# Mutating a minibinder against an ASCH domain-containing protein

Target, an ASCH domain-containing protein: MLTEKPIIEREKPPKRLRFADPLPELVLSGEKNATWRIDDDKNLQIGDILSLQRMDDTEFGRAEVTGIKDTKFGELTEEDKIGHEKFLSDDDMLRTYSDYYNRAVFLDTSLKIVRFELK

Starting binder: QVTREERIRAIRDPLRAGVDGIEISEEDAESIAREAAARLEAVRAASSDRGAVMVRLDPEIDGRRIPLNVFLFGPKSRPSLFVYDARKKRPP

Predicted complex (target, then binder):
Amino acid sequence: MLTEKPIIEREKPPKRLRFADPLPELVLSGEKNATWRIDDDKNLQIGDILSLQRMDDTEFGRAEVTGIKDTKFGELTEEDKIGHEKFLSDDDMLRTYSDYYNRAVFLDTSLKIVRFELK
Amino acid sequence: QVTREERIRAIRDPLRAGVDGIEISEEDAESIAREAAARLEAVRAASSDRGAVMVRLDPEIDGRRIPLNVFLFGPKSRPSLFVYDARKKRPP
């Protein structure tokens, strides 16, 4: 009974998300409260705390994930687009994400809608 | 209330300051700004809400195609415009 050591649990660090200019300003203005991510390698979950970062790795805010939805670009509903910047056309949208990820992006490409609330 | 000419100026002025170190002439900046403003009006006209909007342009400057994203956001009384070099990729 004398050999056990206490286990100290460490607070899980916030998950980092980067935003290209001018998206941080859209978030801070309250106009953007959703981000669309291809191949979420951070396993974002409702309740996660986010460190919202600029491209130079400086934090501009903290947020909590409030919603998660898996969908495809061609299946985005009008409700899905609330809180996200609007595109002129599907072509503009797909080219924008193709540039972000340096890969071809199509209407049948999967994405995760991540909704968040600033703290 | 923002006029069309105020919107054009808000796009033109950052372009004149330079994009990624590339100098843009007054004539090119004016032409790009007018086209961007027209496309932003089209997005607004097609949208059911007034959230942030963006448009893409691919102007040719000094023989090079420079892809640009132009955003319109902020409060109705004082919207902000931003020109972004689309070549600067967002990490996943």
């Amino acid at each position: 009974m004398l050999t056990e050591k206490p286990i100290i649990e460490r607070e899980k660090p916030p998950k980092r998300l980067r935003f290209a200019d001018p998206l941080p300003e859209l978030v801070l203005s309250g106009e953007k409260n959703a981000t669309w991510r291809i191949d979420d390698d951070k396993n974002l979950q409702i309740g996660d705390i986010l460190s919202l970062q600029r491209m130079d790795d400086t934090e501009f805010g903290r947020a909590e994930v409030t919603g998660i939805k898996d969908t495809k670009f061609g299946e985005l509903t009008e409700e899905d687009k609330i809180g996200h910047e609007k595109f002129l056309s599907d072509d503009d949208m797909l080219r924008t994400y193709s540039d972000y990820y340096n890969r071809a992006v199509f209407l049948d490409t999967s994405l995760k809608i991540v909704r968040f609330e600033l703290k | 209330q923002v006029t069309r000419e105020e919107r054009i100026r808000a796009i033109r002025d950052p372009l004149r300051a330079g994009v990624d170190g590339i100098e843009i002439s007054e004539e090119d900046a004016e032409s790009i700004a007018r086209e961007a403003a027209a496309r932003l009006e089209a997005v607004r006209a097609a949208s059911s809400d007034r959230g942030a909007v963006m448009v893409r342009l691919d102007p040719e400057i000094d023989g090079r195609r420079i892809p640009l994203n132009v955003f319109l956001f902020g409060p109705k009384s004082r919207p902000s415009l931003f020109v972004y070099d689309a070549r600067k990729k967002r990490p996943p």

All structures and binding outcomes here came from prediction, and none from experiment.

## Variant 1: Met54 to Ala, Phe82 to His

On the binder's first strand, Met54 made a backbone hydrogen bond with target Lys86 and lay against Phe87. On the third, Phe82 covered target Asp21 and Pro22. Computed binding went down from the starting design, which remained the working design. Ala54 kept both contacts, while His82 reached only Pro22. Either smaller side chain may have buried less surface.

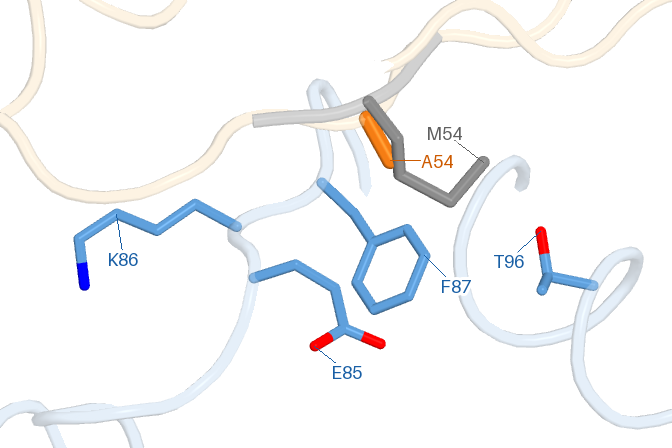
Met54 to Ala near target Lys86 and Phe87, with the old side chain gray, the new one orange and target residues blue. Throughout, dashed lines are the polar contacts of just the one model drawn; the description keeps to bonds found in a majority of the models.

## Variant 2: Phe82 to Thr

This mutation alone replaced the ring over target Asp21 and Pro22. The variant scored below the working design. Thr82 touched only Pro22, and although binder Met54 gained target Thr96, a short polar side chain was probably a poor substitute for a flat ring against proline.

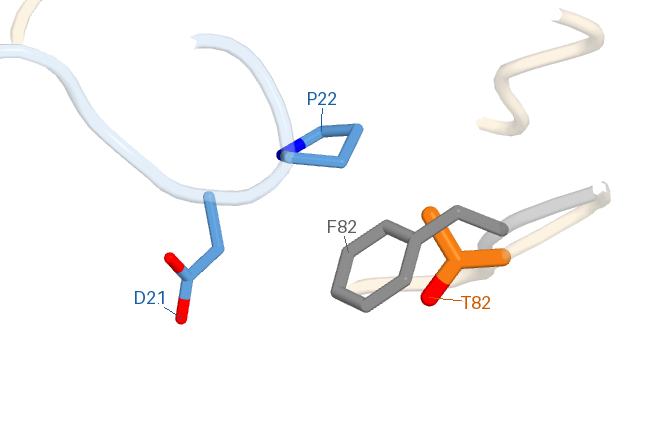
Phe82 to Thr beside target Asp21 and Pro22.

## Variant 3: Ala42 to Arg, Met54 to Gln

Ala42, in the binder's second helix, only grazed target Leu88, and Met54 met target Lys86 and Phe87. The pair outperformed the working design in silico and was carried forward. Arg42 rested against Leu88, Gln54 preserved methionine's contacts, and binder Pro91 gained target Tyr100. Arginine's long aliphatic stem plausibly covered the leucine better, though neither mutation was tested alone.

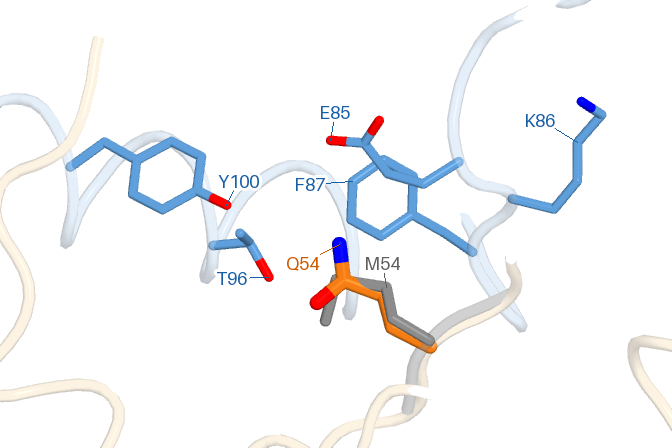
Met54 to Gln near target Glu85, Lys86, Phe87 and Thr96.

## Variant 4: Ala52 to Glu, Arg56 to Lys

The binder's loop residue Ala52 touched target Leu26 and shared a backbone hydrogen bond with Lys86. Arg56, on the first strand, hydrogen-bonded to target Asp92, lay along Arg95 and formed a salt bridge with Asp99. Computed binding went down sharply, and no reliable complex was predicted. Glutamate may have been repelled by target Glu85, or lysine may have lacked arginine's reach and multiple hydrogen-bond donors.

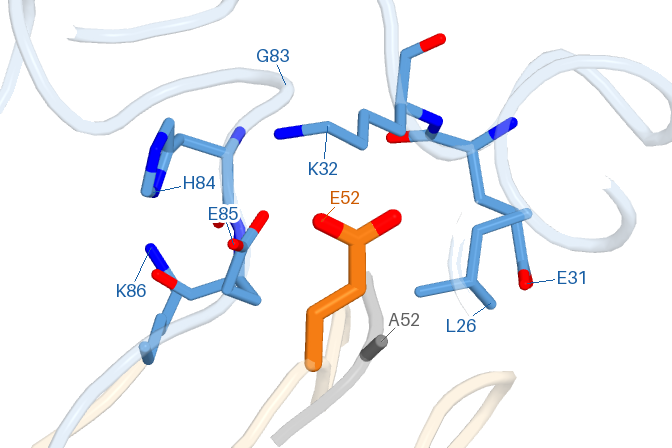
Ala52 to Glu among target Leu26, Glu31, Glu85 and Lys86.

## Variant 5: Asp49 to Asn, Phe71 to Tyr

Asp49, in a binder loop, had no lasting target partner in the working design. Phe71, on the second strand, sat among target Pro22, Leu23, Leu26 and Glu85. This combination underperformed in silico. Asn49 brushed target Lys86, and Tyr71 lost Leu26 and Glu85, suggesting that the largely nonpolar site had trouble accommodating a hydroxyl.

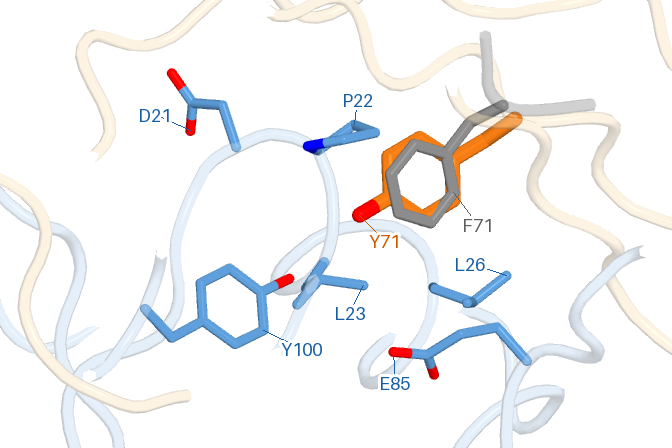
Phe71 to Tyr with target Pro22, Leu23, Leu26 and Glu85.

## Variant 6: Phe82 to Trp

A larger ring replaced the binder's phenylalanine over target Asp21 and Pro22. Computed binding went down. Trp82 kept Asp21 but lost Pro22. Since smaller residues had also fared worse, fit seemed to matter more than bulk.

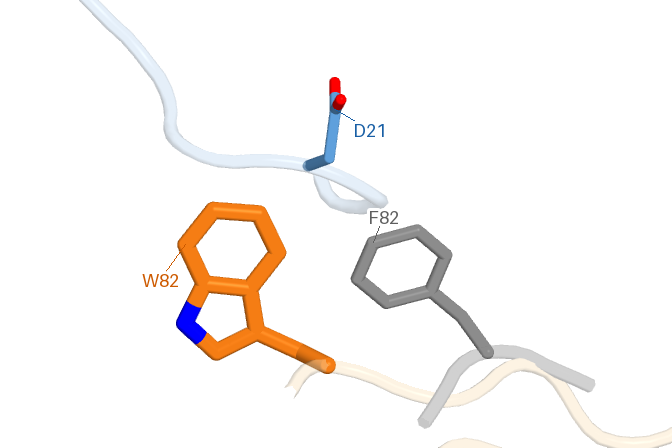
Phe82 to Trp beside target Asp21, with the old binder overlaid on the new pose.

## Variant 7: Asp49 to Leu, Phe73 to Leu

Binder Asp49 had no regular contact, whereas Phe73, on the second strand, spanned target Pro22, Glu25 and Leu26. The variant scored far below the working design. Leu49 found no partner and Leu73 lost Glu25. Binder Arg39 also left target Leu88, and binder Gly74 lost its backbone hydrogen bond to target Glu31, despite new contacts elsewhere. Removing the ring may have unsettled this edge of the interface.

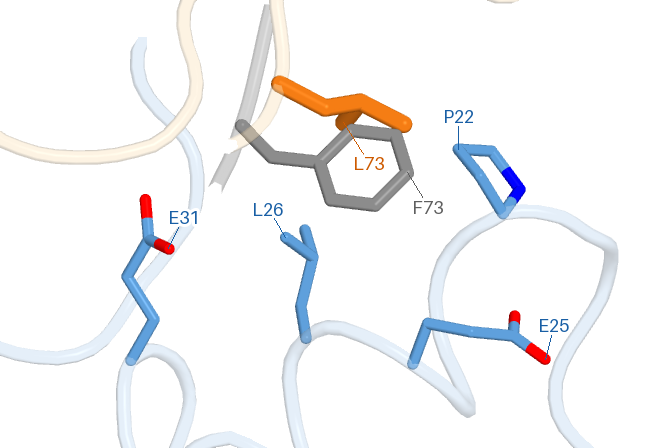
Phe73 to Leu near target Pro22, Glu25, Leu26 and Glu31.

## Variant 8: Ala52 to Asp, Arg56 to Asn

Binder Ala52 adjoined target Leu26 and Lys86, while Arg56 linked target Asp92 and Asp99. The pair underperformed badly in silico, and the binder could not be placed with confidence. Asparagine could not make the salt bridge, and aspartate brought charge to a partly nonpolar spot. Either could have been responsible.

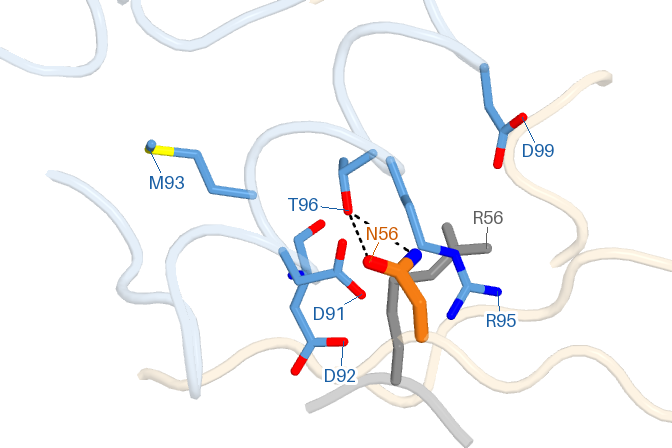
Arg56 to Asn near target Asp92, Arg95, Thr96 and Asp99.

## Variant 9: Pro92 to Ala

Pro92, the binder's last residue, leaned on target Leu23. With alanine there, computed binding went down. Ala92 held no consistent contact, and binder Pro91 lost target Tyr100. Proline's rigid ring probably helped to keep the tail seated.

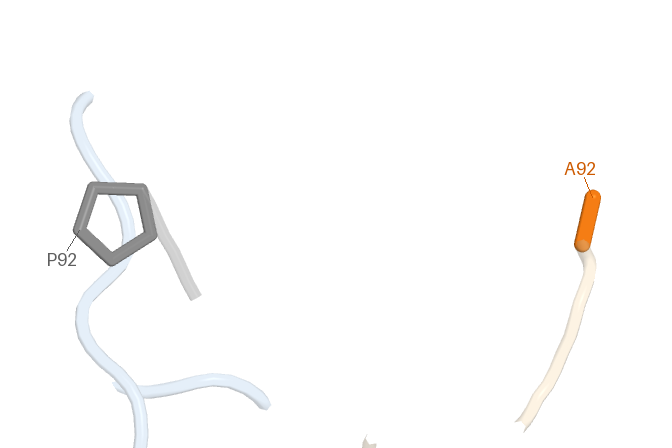
Pro92 to Ala, with the old binder overlaid on the new pose and no target residue close enough to draw.

## Variant 10: Arg39 to Lys, Asp49 to Gln

Arg39, in the binder's second helix, lay against target Leu88, and Asp49 still lacked a partner. Computed binding went up, making this the working design. Lys39 kept Leu88, and Gln49 hydrogen-bonded to the backbone of target Glu78. Binder Ser47, Ala52 and Arg90 gained target Lys86, Glu85 and Ala20, respectively, while Pro91 lost Tyr100. Glutamine's reach and hydrogen-bond donor may have helped, but its effect was not separated from lysine's.

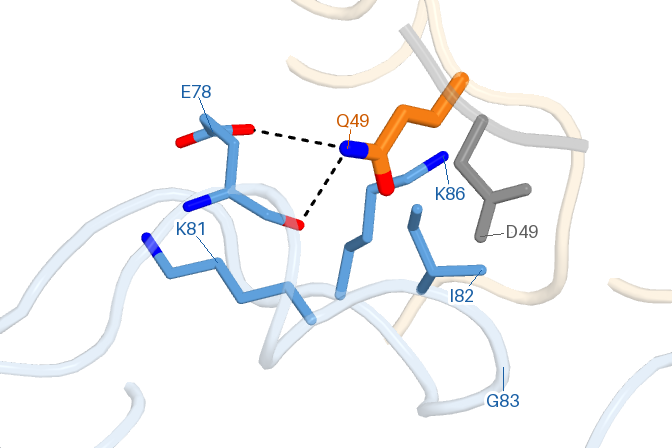
Asp49 to Gln near target Glu78, Lys81 and Lys86.

## Variant 11: Phe73 to Ile, Lys89 to Thr

Binder Phe73 now covered target Pro22 and Leu26, and Lys89, in the tail, had no persistent contact. The result scored well below the working design. Ile73 kept both neighbours and Thr89 reached target Tyr100. However, binder Phe71 lost target Leu26 and Glu85, and binder Asn69 lost a hydrogen bond to target Thr96. Branched isoleucine may have disturbed the adjacent ring's seating.

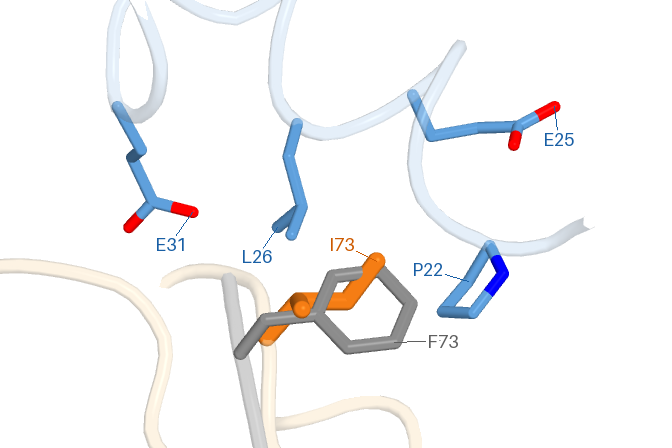
Phe73 to Ile beside target Pro22 and Leu26.

## Variant 12: Arg56 to Glu, Pro91 to Val

Binder Arg56 engaged target Asp92, Arg95 and Asp99, and Pro91 nestled among target Arg18, Phe19, Ala20 and Met55. Computed binding went down steeply, leaving no trustworthy binding geometry. Glutamate between two aspartates was probably repulsive, and valine may have loosened the tail. Every replacement of Arg56 had ended this way, though always alongside another mutation.

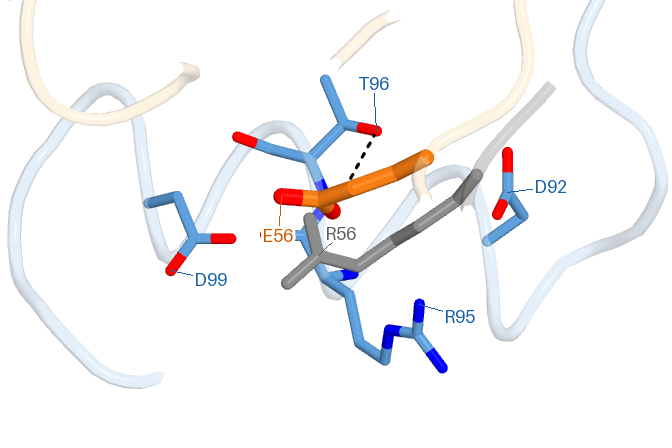
Arg56 to Glu near target Asp92, Arg95 and Asp99.

## Variant 13: Phe82 to Met

A flexible chain replaced the binder's ring against target Asp21 and Pro22. It underperformed by a wide margin in silico. Met82 retained both contacts, but the tail shifted: binder Pro91 lost target Phe19 and Ala20, and Pro92 traded target Arg37 for a hydrogen bond to Thr35. Taken together, the four substitutions suggested a need for phenylalanine's particular size and shape.

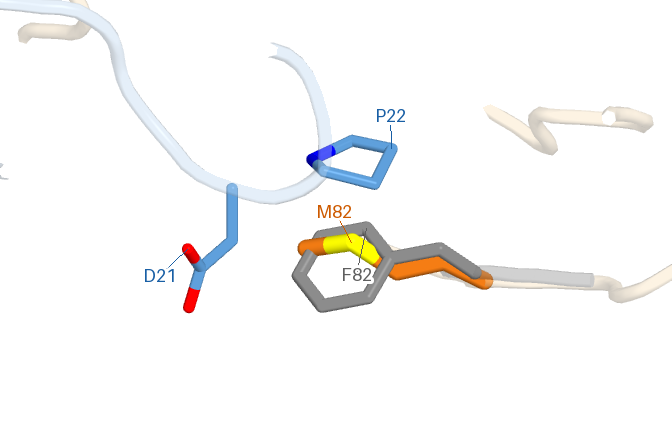
Phe82 to Met beside target Asp21 and Pro22.

## Variant 14: Pro14 to Gln

Pro14 lay in the binder's first helix, with no sustained target contact. The variant scored above the working design and replaced it. Gln14 also stayed clear of the target, so contacts did not explain the gain. Proline lacks the backbone NH that helices use, and removing it may have steadied the fold.

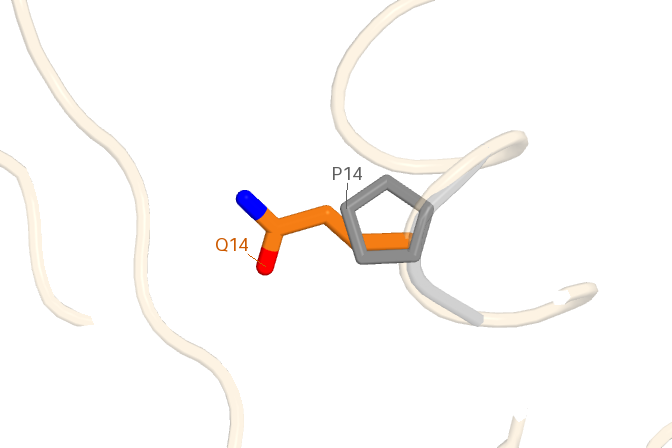
Pro14 to Gln, with no target residue close enough to draw.

## Variant 15: Phe73 to Leu

This time the binder's ring over target Pro22 and Leu26 was changed alone. Computed binding went down markedly. Leu73 still touched both, while binder Ala52 lost target Glu85. Hydrophobicity alone apparently did not suffice, and this mutation could have accounted for much of the drop in variant 7.

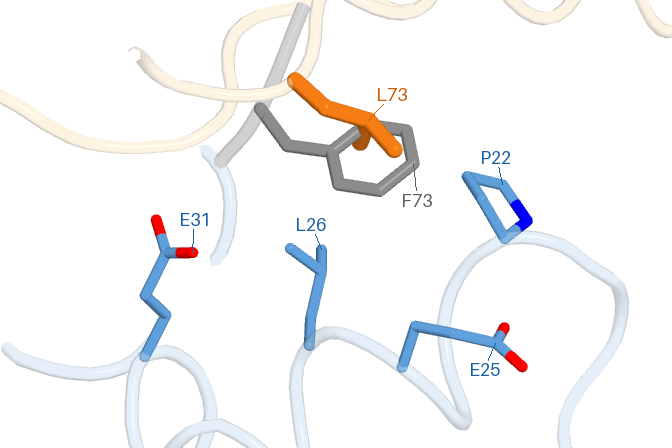
Phe73 to Leu with target Pro22, Glu25 and Leu26.

## Variant 16: Ala52 to Leu, Phe73 to Tyr

Binder Ala52 met target Leu26, Glu85 and Lys86, and Phe73 shared Leu26 while covering Pro22. The pair scored far below the working design. Both new residues kept those contacts, but binder Phe71 lost Leu26, Arg56 lost its hydrogen bond to target Asp92, and Pro92 left target Arg37. Two larger side chains may have crowded the area around Leu26.

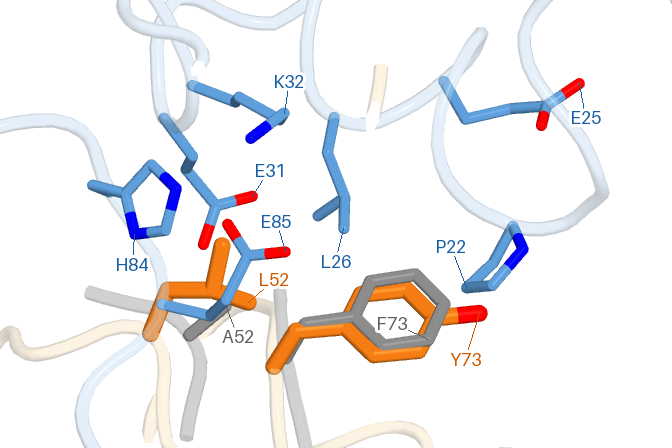
Ala52 to Leu and Phe73 to Tyr around target Pro22, Leu26 and Glu85.

## Variant 17: Ala86 to His, Pro92 to Asp

Ala86, in a binder loop, skimmed target Asp99, while Pro92 now rested on target Arg37, Tyr100 and Tyr101. The variant substantially underperformed in silico. His86 hydrogen-bonded to the backbone of Asp99, and Asp92 made a backbone hydrogen bond to Arg37 but left both tyrosines. Binder Phe71 also lost target Leu26 and Glu85, and binder Arg90 lost its bond to target Asp21. The new polar links probably did not repay the lost nonpolar contact.

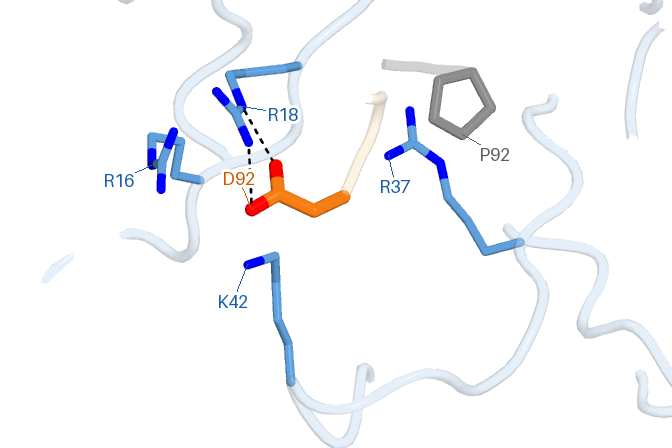
Pro92 to Asp near target Arg16, Arg18 and Arg37, with the old binder overlaid on the new pose.

## The final design

Variant 14 was the best overall, carrying Pro14 to Gln, Arg39 to Lys, Ala42 to Arg, Asp49 to Gln and Met54 to Gln. It scored far above the starting binder, with a confidently predicted interface.

Final binder: QVTREERIRAIRDQLRAGVDGIEISEEDAESIAREAAAKLERVRAASSQRGAVQVRLDPEIDGRRIPLNVFLFGPKSRPSLFVYDARKKRPP

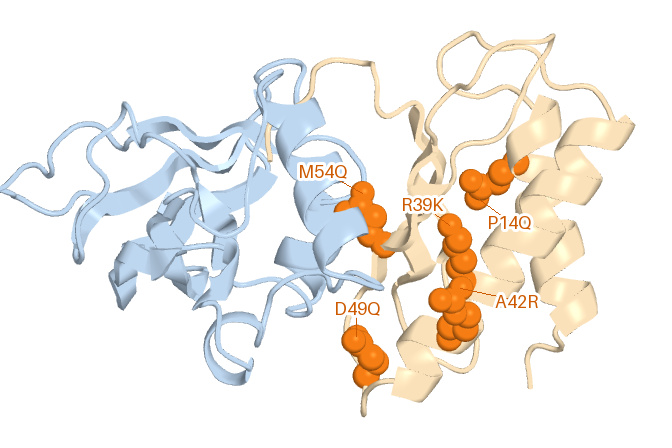
The final complex, with the target pale blue, the binder pale orange and side chains that differ from the start as orange spheres.

## What the predictions favored

The predictions favored phenylalanines at binder positions 71, 73 and 82, around target Pro22, Leu23 and Leu26. They also favored Arg56 between target Asp92 and Asp99, and a small Ala52, which joined Gln54 in backbone bonding to target Lys86, although these positions were only changed in pairs.

Around that core, the best design had long side chains at binder positions 39 and 42 over target Leu88, and glutamine at 49, which finally lay against Lys86. Prolines suited the tail at 91 and 92, but glutamine was preferred within the helix at 14.

The changes to avoid, by these predictions, were aliphatic, polar or larger replacements for the phenylalanines, charge or bulk at 52, and loss of Arg56 or the tail prolines. Touching the same target residues was no guarantee of keeping computed binding.